# Fitting an antibody to the charged surface of an XRE family regulator

A surface rich in lysine, arginine and glutamate poses a chemical problem. Its charged groups are well solvated, so a binder that covers them must supply partners in place of the water it displaces, while also fitting the scattered nonpolar patches between them. The largely helical site considered here, on an XRE family transcriptional regulator from the Bacteroidota/Chlorobiota group, is such a surface.

Target sequence: MKESMRILPKGKKILLRVGENIKLARLRRKITTEQIAERAGISRATLWQIEKGTHTVTMGAYFQVLFALGMEQDFLKLAADDELGRKLQDAGLVPKERAPKKKMNNGNHN

Starting antibody Fv: VH: QITLKESGPTLVKPTQTLTLTCTFSGFSVDTVGVWLSWIRQPPGKALEWLALILSQDREYNNPSLKSRLTVTKDTSKNQVVLTMTNMDPVDTATYYCARSFGDPYFDYWGQGTLVTVSS VL: DIQMTQSPSSLSTSVGDRVTITCRASQGISSELAWYQQKPGKAPKLLIYEASKLQSGVASRFSGSGSGTDFTFTISSLQPEDVATYFCQQLVSINTTFGQGTKLEIK

Co-folded model of the target and the binder:
Amino acid sequence: MKESMRILPKGKKILLRVGENIKLARLRRKITTEQIAERAGISRATLWQIEKGTHTVTMGAYFQVLFALGMEQDFLKLAADDELGRKLQDAGLVPKERAPKKKMNNGNHN
Amino acid sequence: QITLKESGPTLVKPTQTLTLTCTFSGFSVDTVGVWLSWIRQPPGKALEWLALILSQDREYNNPSLKSRLTVTKDTSKNQVVLTMTNMDPVDTATYYCARSFGDPYFDYWGQGTLVTVSS
Amino acid sequence: DIQMTQSPSSLSTSVGDRVTITCRASQGISSELAWYQQKPGKAPKLLIYEASKLQSGVASRFSGSGSGTDFTFTISSLQPEDVATYFCQQLVSINTTFGQGTKLEIK
Repeated sequence: MKESMRILPKGKKILLRVGENIKLARLRRKITTEQIAERAGISRATLWQIEKGTHTVTMGAYFQVLFALGMEQDFLKLAADDELGRKLQDAGLVPKERAPKKKMNNGNHN
Repeated sequence: QITLKESGPTLVKPTQTLTLTCTFSGFSVDTVGVWLSWIRQPPGKALEWLALILSQDREYNNPSLKSRLTVTKDTSKNQVVLTMTNMDPVDTATYYCARSFGDPYFDYWGQGTLVTVSS
Repeated sequence: DIQMTQSPSSLSTSVGDRVTITCRASQGISSELAWYQQKPGKAPKLLIYEASKLQSGVASRFSGSGSGTDFTFTISSLQPEDVATYFCQQLVSINTTFGQGTKLEIK
């Protein structure tokens, strides 16, 4: 049995907003869930999960939905504006490394 | 128990500004995923969606009315307020507030308030 | 904007009869449609979402079908408490729109 990832309440709230933003983008374009799912190469059920911010849907599926909406450039903004990290670098401080750890049946450490 | 209740004037004169308040019980107006709408129904006619407000005070207005509509949220009072300028007799209707949660349809409605616009 | 046209505008029938109301969208909306019941002096009540899914707490005699542009709402056996006006709603755009309603009465 594969263990599911745990998302803290603050993280769930952020993901809910991401899903809401995607739904609003679709509704502004007056496009049906069927049309977006077809363009993105996913099921309508998966699109429903994306619009609710479900964390177990792949990053690739989220990207494909944004691509279908013409908003794929949003992915380039992820972590691009790191003001705090630049301030730590400018002050001569070495940022503490934060290692993403997966110990479960998620295959190997990559 | 979730309840919504509209309040405000029942009679306004042409050109006046209408202000209606919806007071919510049983949930916070700041709950992420909750969409709060104003919808009106002229006597004997179809429902007309007016506006919605959601988290971070994002507002969407019916394009045919958007220059006349403002929707604001007061989280301390758990209220949403509709302001509609330049009222006209054709705006006579029952005004509802309504909620949707994670879905595009309205699961809870207030009882509505009739607003009559006449000199 | 997406226009929703209902027929008939009114309907009078007997307790126990099957009732059918139709709704047509001005463009394809897939299955993204809801049905509401509104009794006189009251707010609408959601009955059906996504064209055919029954809202929790709604009697099983209510059903919906259709996709694309043509949708049907059915009461399998009319009850006295079903006297109301029924509306459809498209769920495809933020500027959501409603049908003009069908007034249902008992003979």

All structures and binding outcomes here are computed predictions, with no measurements behind them. Binder residues are marked HC (heavy chain) or LC (light chain), and unmarked residues belong to the target. Numbering is sequential along each chain.

In the starting model, HC W35 hydrogen-bonds to E20 and lies against K23, L24 and L27, while HC R58 forms a salt bridge with E20. LC E32 pairs with R26 and hydrogen-bonds to T33, and CDR-L3 covers L27, R28, K30 and T32. Each candidate is built from and compared with the reference, the best design so far.

## HC G33R

In comparison to the starting reference, the binder carrying HC G33R shows essentially no change in predicted affinity. The CDR-H1 glycine only grazes E20. Arginine reaches K52 but brings like charges together, and the bonds from HC G102 and HC D103 to K52 disappear. Added contact and repulsion may roughly cancel.

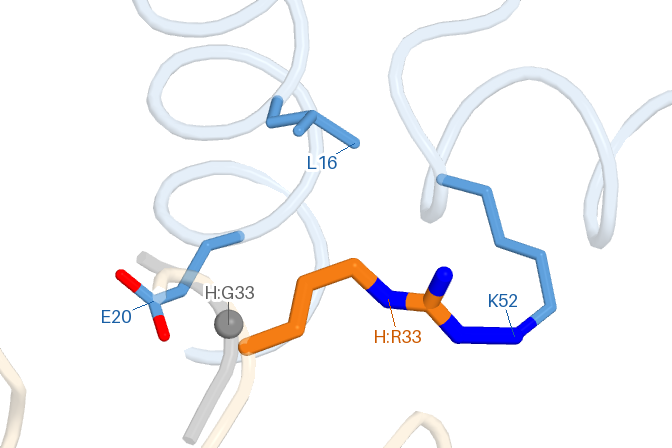
HC G33R is shown with target L16, E20 and K52, the old side chain in gray, the new one in orange and target residues in blue. In every panel, a dashed line is a polar contact in that particular model; the text follows the consensus of the predictions, so the two can differ.

## LC L91E

Following LC L91E, the modelled complex is about equally stable. Both side chains at this CDR-L3 position merely brush L27, which may explain why a charge is tolerated. Elsewhere, HC P104 gains contact with L27 and LC S30 bonds to T32, while CDR-H3 loses its bonds to K52. Leucine stays.

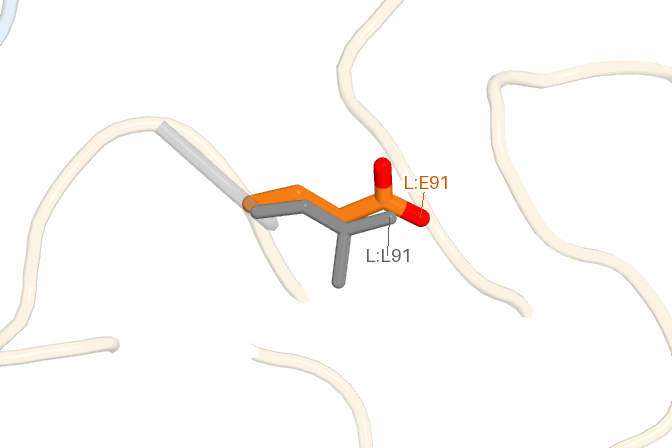
LC L91E is shown, with no target residue near enough to be drawn.

## HC Q56L

Predicted engagement of the target by the HC Q56L variant persists almost unchanged. The CDR-H2 glutamine rests against R17, whereas leucine hardly reaches it. That contact appears to contribute little, and the reference stands.

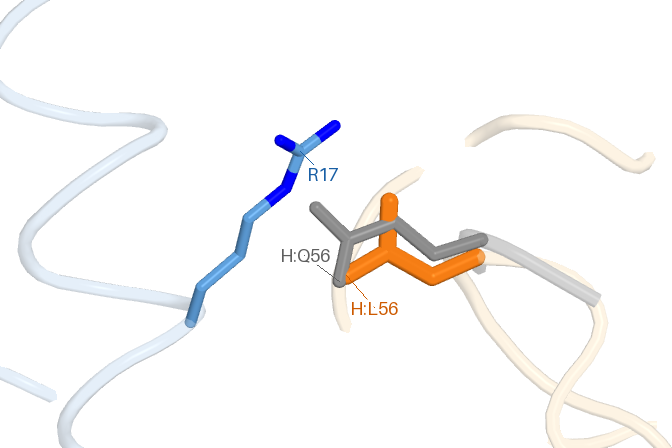
HC Q56L is shown beside target R17.

## HC D103F

The binder with HC D103F is expected to bind far less avidly than the reference. The CDR-H3 aspartate contacts W48 and forms a salt bridge with K52; with phenylalanine, the binder cannot be reliably placed. The preceding candidates lose that bridge harmlessly, so the likelier problem is a bulky, neutral ring replacing a small acid in basic surroundings.

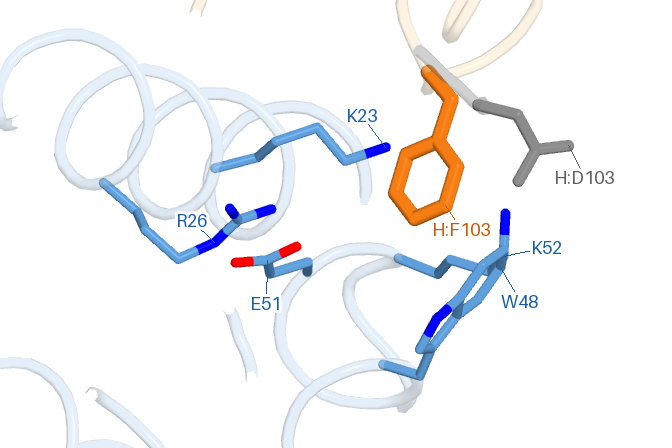
HC D103F is laid onto the earlier design's pose, with target K23, R26, W48, E51 and K52.

## HC W35R

Compared with the reference, the HC W35R candidate shows a large loss of predicted affinity. The CDR-H1 tryptophan offers both a hydrogen bond to E20 and a broad face to K23, L24 and L27. Arginine could in principle pair with E20, but no dependable binding geometry emerges, perhaps because its charged tip suits the leucines poorly.

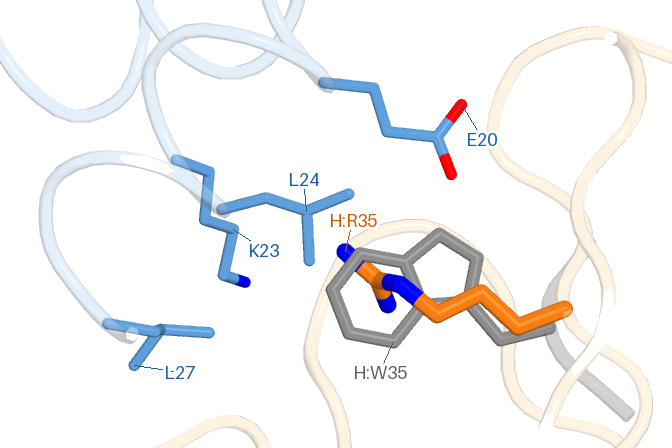
HC W35R is shown with target E20, K23, L24 and L27.

## LC I29L

Following LC I29L, the complex is predicted to be more stable. Either isomer makes only marginal contact with T32. Nearby, however, LC Q27 gains a hydrogen bond to the K30 backbone, although HC G102 loses its bond to K52. Moving the side-chain branch may let CDR-L1 settle more favorably. This candidate becomes the reference.

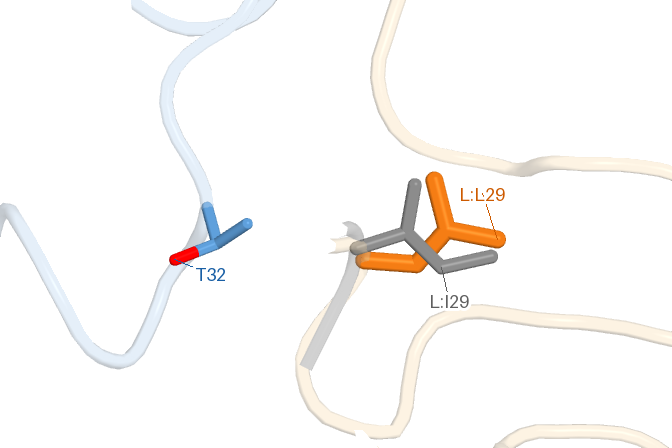
LC I29L is shown beside target T32.

## LC L29N

Predicted engagement by the LC L29N variant wanes sharply. Asparagine grazes T32 just as leucine does, but the hydrogen bonds from LC Q27 to K30 and LC S30 to E34 vanish, as does the contact of HC Y60 with L24. A polar amide probably cannot support the loop as a hydrophobic side chain does.

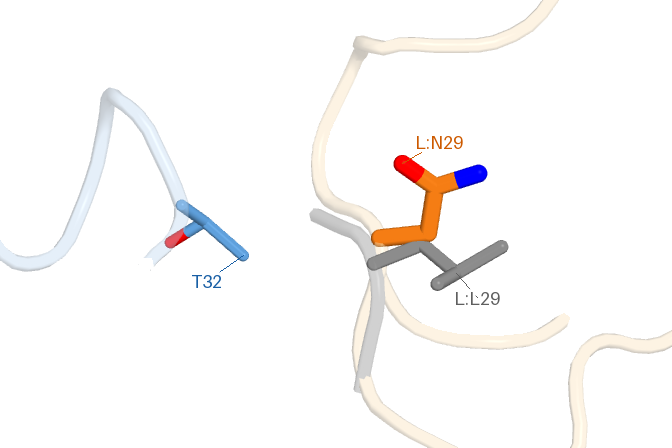
LC L29N is shown beside target T32.

## HC W35H

The binder with HC W35H is expected to bind far less avidly than the reference. Histidine is aromatic and can donate a hydrogen bond, yet this candidate has no well-defined placement on the target. Its smaller, more polar ring presumably cannot span E20, K23, L24 and L27 as the indole does.

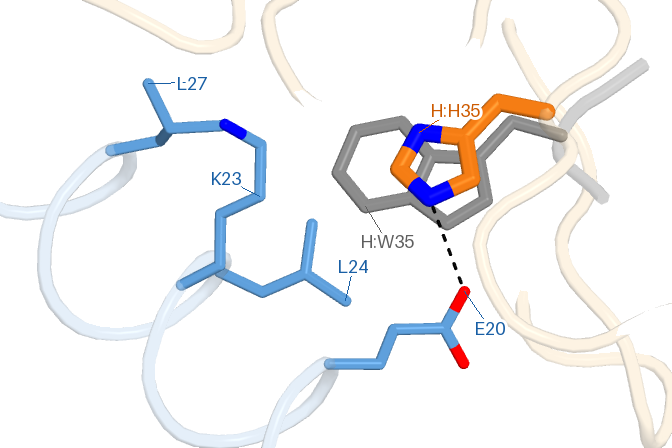
HC W35H is shown with target E20, K23, L24 and L27.

## LC G28N

Relative to the reference, LC G28N brings no appreciable change in computed affinity. Glycine skims T32, and asparagine adds only a glancing approach to Q35. This CDR-L1 position seems to have room for an amide but no useful partner for it, and glycine is retained.

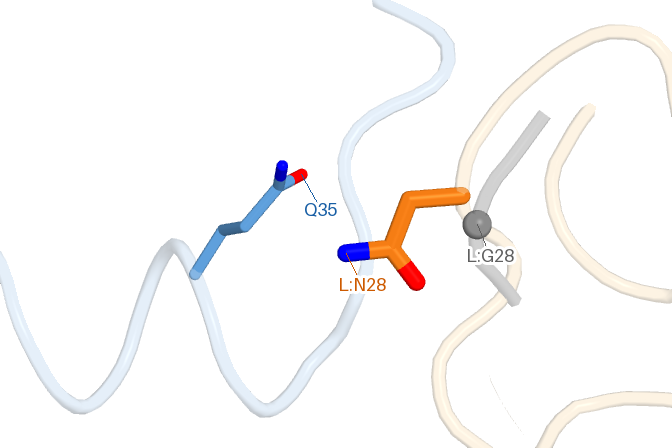
LC G28N is shown beside target Q35.

## LC L29G

Following LC L29G, the modelled complex is much less stable. Direct contact with T32 remains minimal, but LC Q27 loses its bond to K30, LC E32 its contact with T32, and LC E50 the salt bridge it makes with R44 in the reference. As with asparagine, the damage appears at other residues, suggesting that leucine holds CDR-L1 in shape.

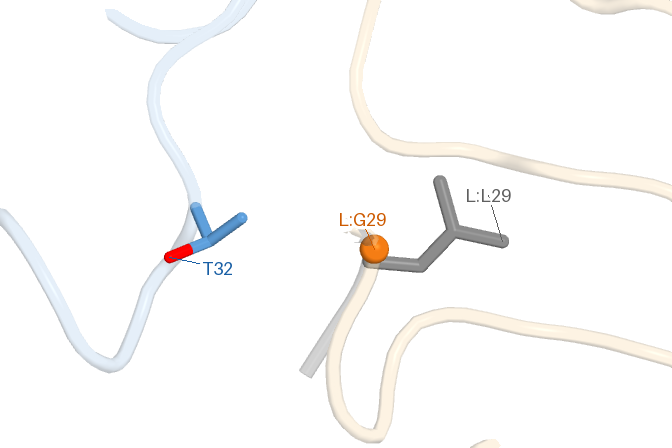
LC L29G is shown beside target T32.

## LC S30Q

Predicted engagement of the target wanes with LC S30Q. Both residues lie against T32 and E34, but serine hydrogen-bonds to E34, whereas the longer glutamine bonds to T32. Trading a charged partner for a neutral one, while immobilizing a more flexible side chain, may account for the loss.

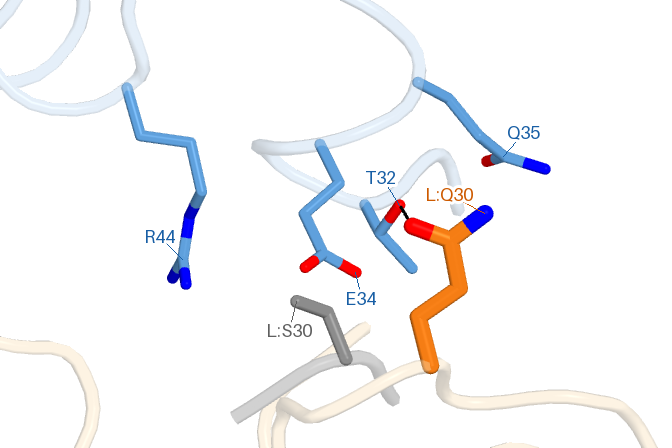
LC S30Q is shown with target T32, E34, Q35 and R44.

## LC S31D

The binder with LC S31D is expected to bind more avidly than the reference. The hydrogen bond from this CDR-L1 serine to R44 becomes a salt bridge, and LC E50 gives up its own bridge to that arginine. The aspartate is plausibly the better-placed partner for the guanidinium group. The reference now carries LC I29L + LC S31D.

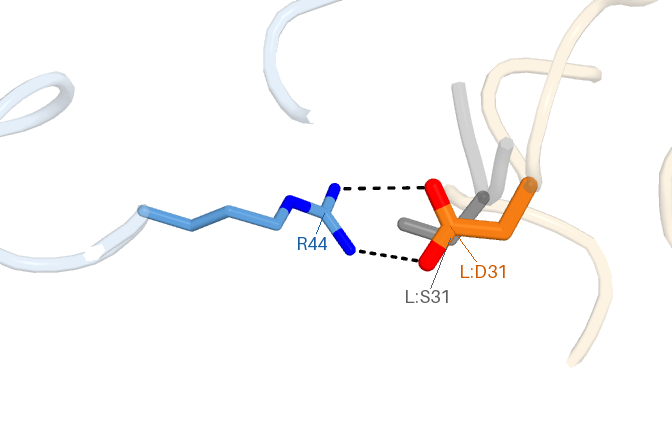
LC S31D is shown beside target R44.

## HC D103K

In comparison to the new reference, the HC D103K candidate shows a large loss of predicted affinity. Aspartate only brushes K23 in this reference, and the lysine variant yields no trustworthy complex, so direct contacts explain little. Repulsion from K23 and K52 is a reasonable inference. Together with the phenylalanine result, it suggests a preference for a small acid.

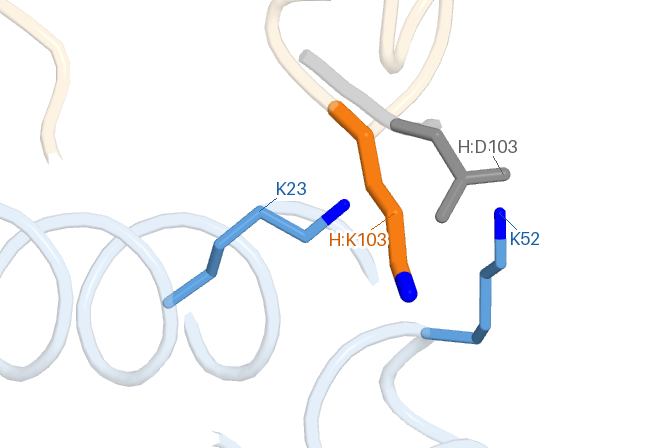
HC D103K is laid onto the earlier design's pose, with target K23 and K52.

## LC V92N

Following LC V92N, the complex is predicted to be less stable. The CDR-L3 valine rests against K30. Asparagine keeps that contact, adds T32 and hydrogen-bonds to the I31 backbone. However, the bonds from the HC G33 backbone to E20 and from LC S30 to E34 are lost, HC W35 parts from K23, and HC R58 nears the like-charged R17. The local gain seems to cost a better overall fit.

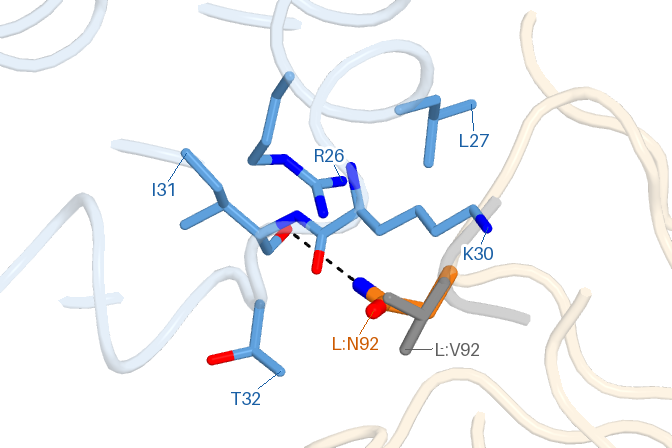
LC V92N is shown with target R26, L27, K30, I31 and T32.

## LC L91V

Modelled engagement by the LC L91V variant weakens. Valine, like leucine, scarcely meets L27, and LC V92 even gains contact with T32, so the contacts do not explain the result. Because glutamate is tolerated here in the starting design, valine's shorter, β-branched shape may be responsible.

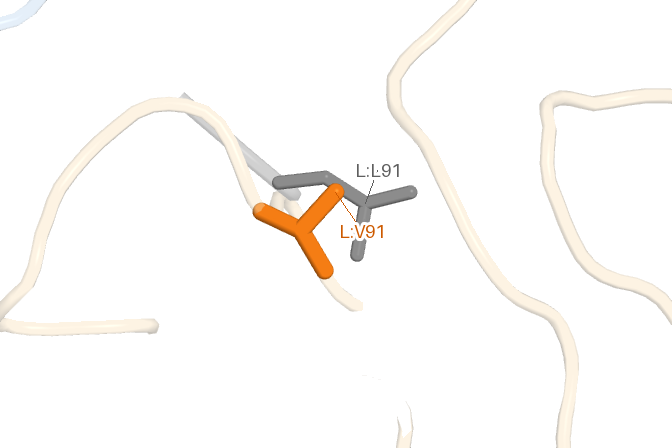
LC L91V is shown, with no target residue near enough to be drawn.

## LC V92E

The binder with LC V92E is expected to bind far less avidly than the reference. Although an acid might seem a natural partner for K30, the variant finds no convincing orientation on the target. Valine probably uses the lysine's hydrocarbon stem, a role that neither glutamate nor asparagine would fill as well.

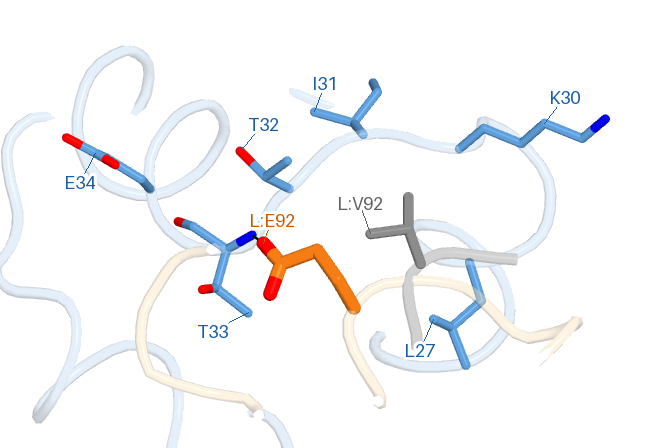
LC V92E is shown with target L27, K30, I31, T32, T33 and E34.

## HC G33F

Compared with the reference, the binder carrying HC G33F shows a gain in predicted affinity. Glycine offers only a backbone hydrogen bond to E20. Phenylalanine preserves it and settles against L16, G19, E20, E51 and K52, while neighboring HC V32 gains contact with E20. The neutral ring appears to fill vacant space without the repulsion that arginine brings. This replacement joins the reference.

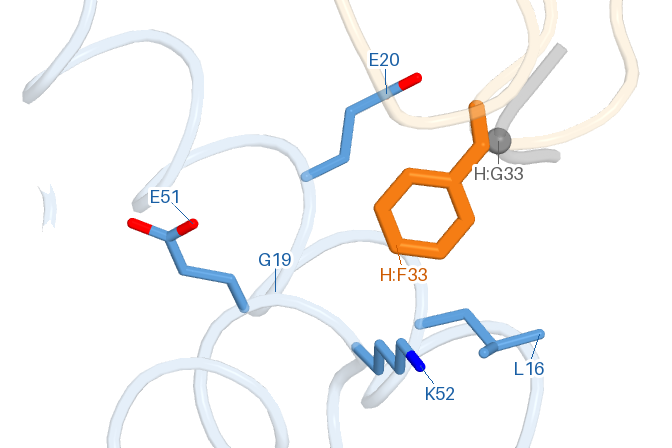
HC G33F is shown with target L16, G19, E20, E51 and K52.

## HC W35Q

Following HC W35Q, the modelled complex is much less stable. Glutamine keeps only a faint contact with L24, giving up tryptophan's bond to E20 and its coverage of K23 and L27. HC F33 also parts from E51, and HC G102 loses its backbone bond to K23. As with arginine and histidine, hydrogen-bonding ability seems insufficient without the large nonpolar face.

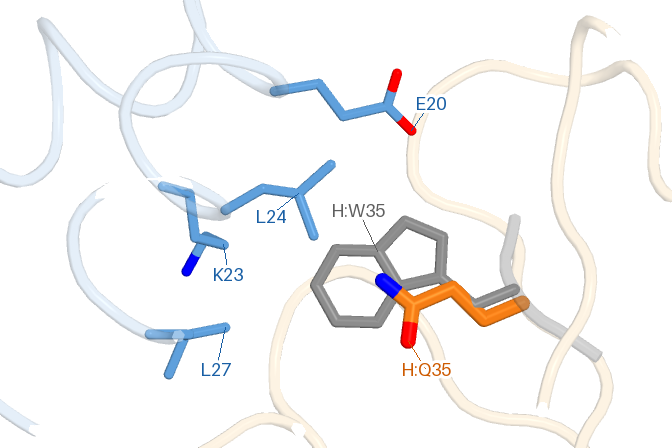
HC W35Q is shown with target E20, K23, L24 and L27.

## HC G33F + LC I29L + LC S31D

The highest-ranked design of the series carries HC G33F + LC I29L + LC S31D. It is predicted to bind far better than the start, and its interface is modelled with confidence.

Final antibody Fv: VH: QITLKESGPTLVKPTQTLTLTCTFSGFSVDTVFVWLSWIRQPPGKALEWLALILSQDREYNNPSLKSRLTVTKDTSKNQVVLTMTNMDPVDTATYYCARSFGDPYFDYWGQGTLVTVSS VL: DIQMTQSPSSLSTSVGDRVTITCRASQGLSDELAWYQQKPGKAPKLLIYEASKLQSGVASRFSGSGSGTDFTFTISSLQPEDVATYFCQQLVSINTTFGQGTKLEIK

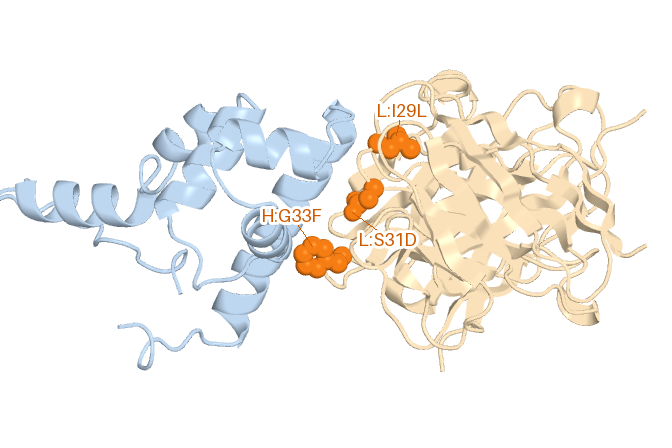
The whole final complex is shown with the target in pale blue, the binder in pale orange and side chains that differ from the start as orange spheres.

## What the target asks of a binder

On the heavy chain, the predictions favor large aromatic residues against the helix bearing E20: HC W35 over K23, L24 and L27, and HC F33 between L16 and K52. They also favor acids facing basic residues, with LC D31 at R44 and HC D103 near K23, its salt-bridge partner in the final model. The pairs of HC R58 with E20 and LC E32 with R26 appear in both the starting and final models, although no candidate tests them.

Along the target loop from K30 to T32, the predictions favor compact, nonpolar LC V92 and small LC S30, which bonds to nearby E34. Hydrophobic LC L29 seems to support this region while hardly meeting the target. HC Q56 and LC G28 each tolerate the replacement tried.

The predictions disfavor smaller or charged substitutes for HC W35, a bulky ring or positive charge in place of HC D103, glycine or a polar amide in place of LC L29, and polar substitutes for LC V92. Lengthening LC S30 to glutamine or shortening LC L91 to valine also lowers computed affinity. Even on this highly charged surface, a new charge or hydrogen bond is predicted to help only where the surrounding fit is preserved.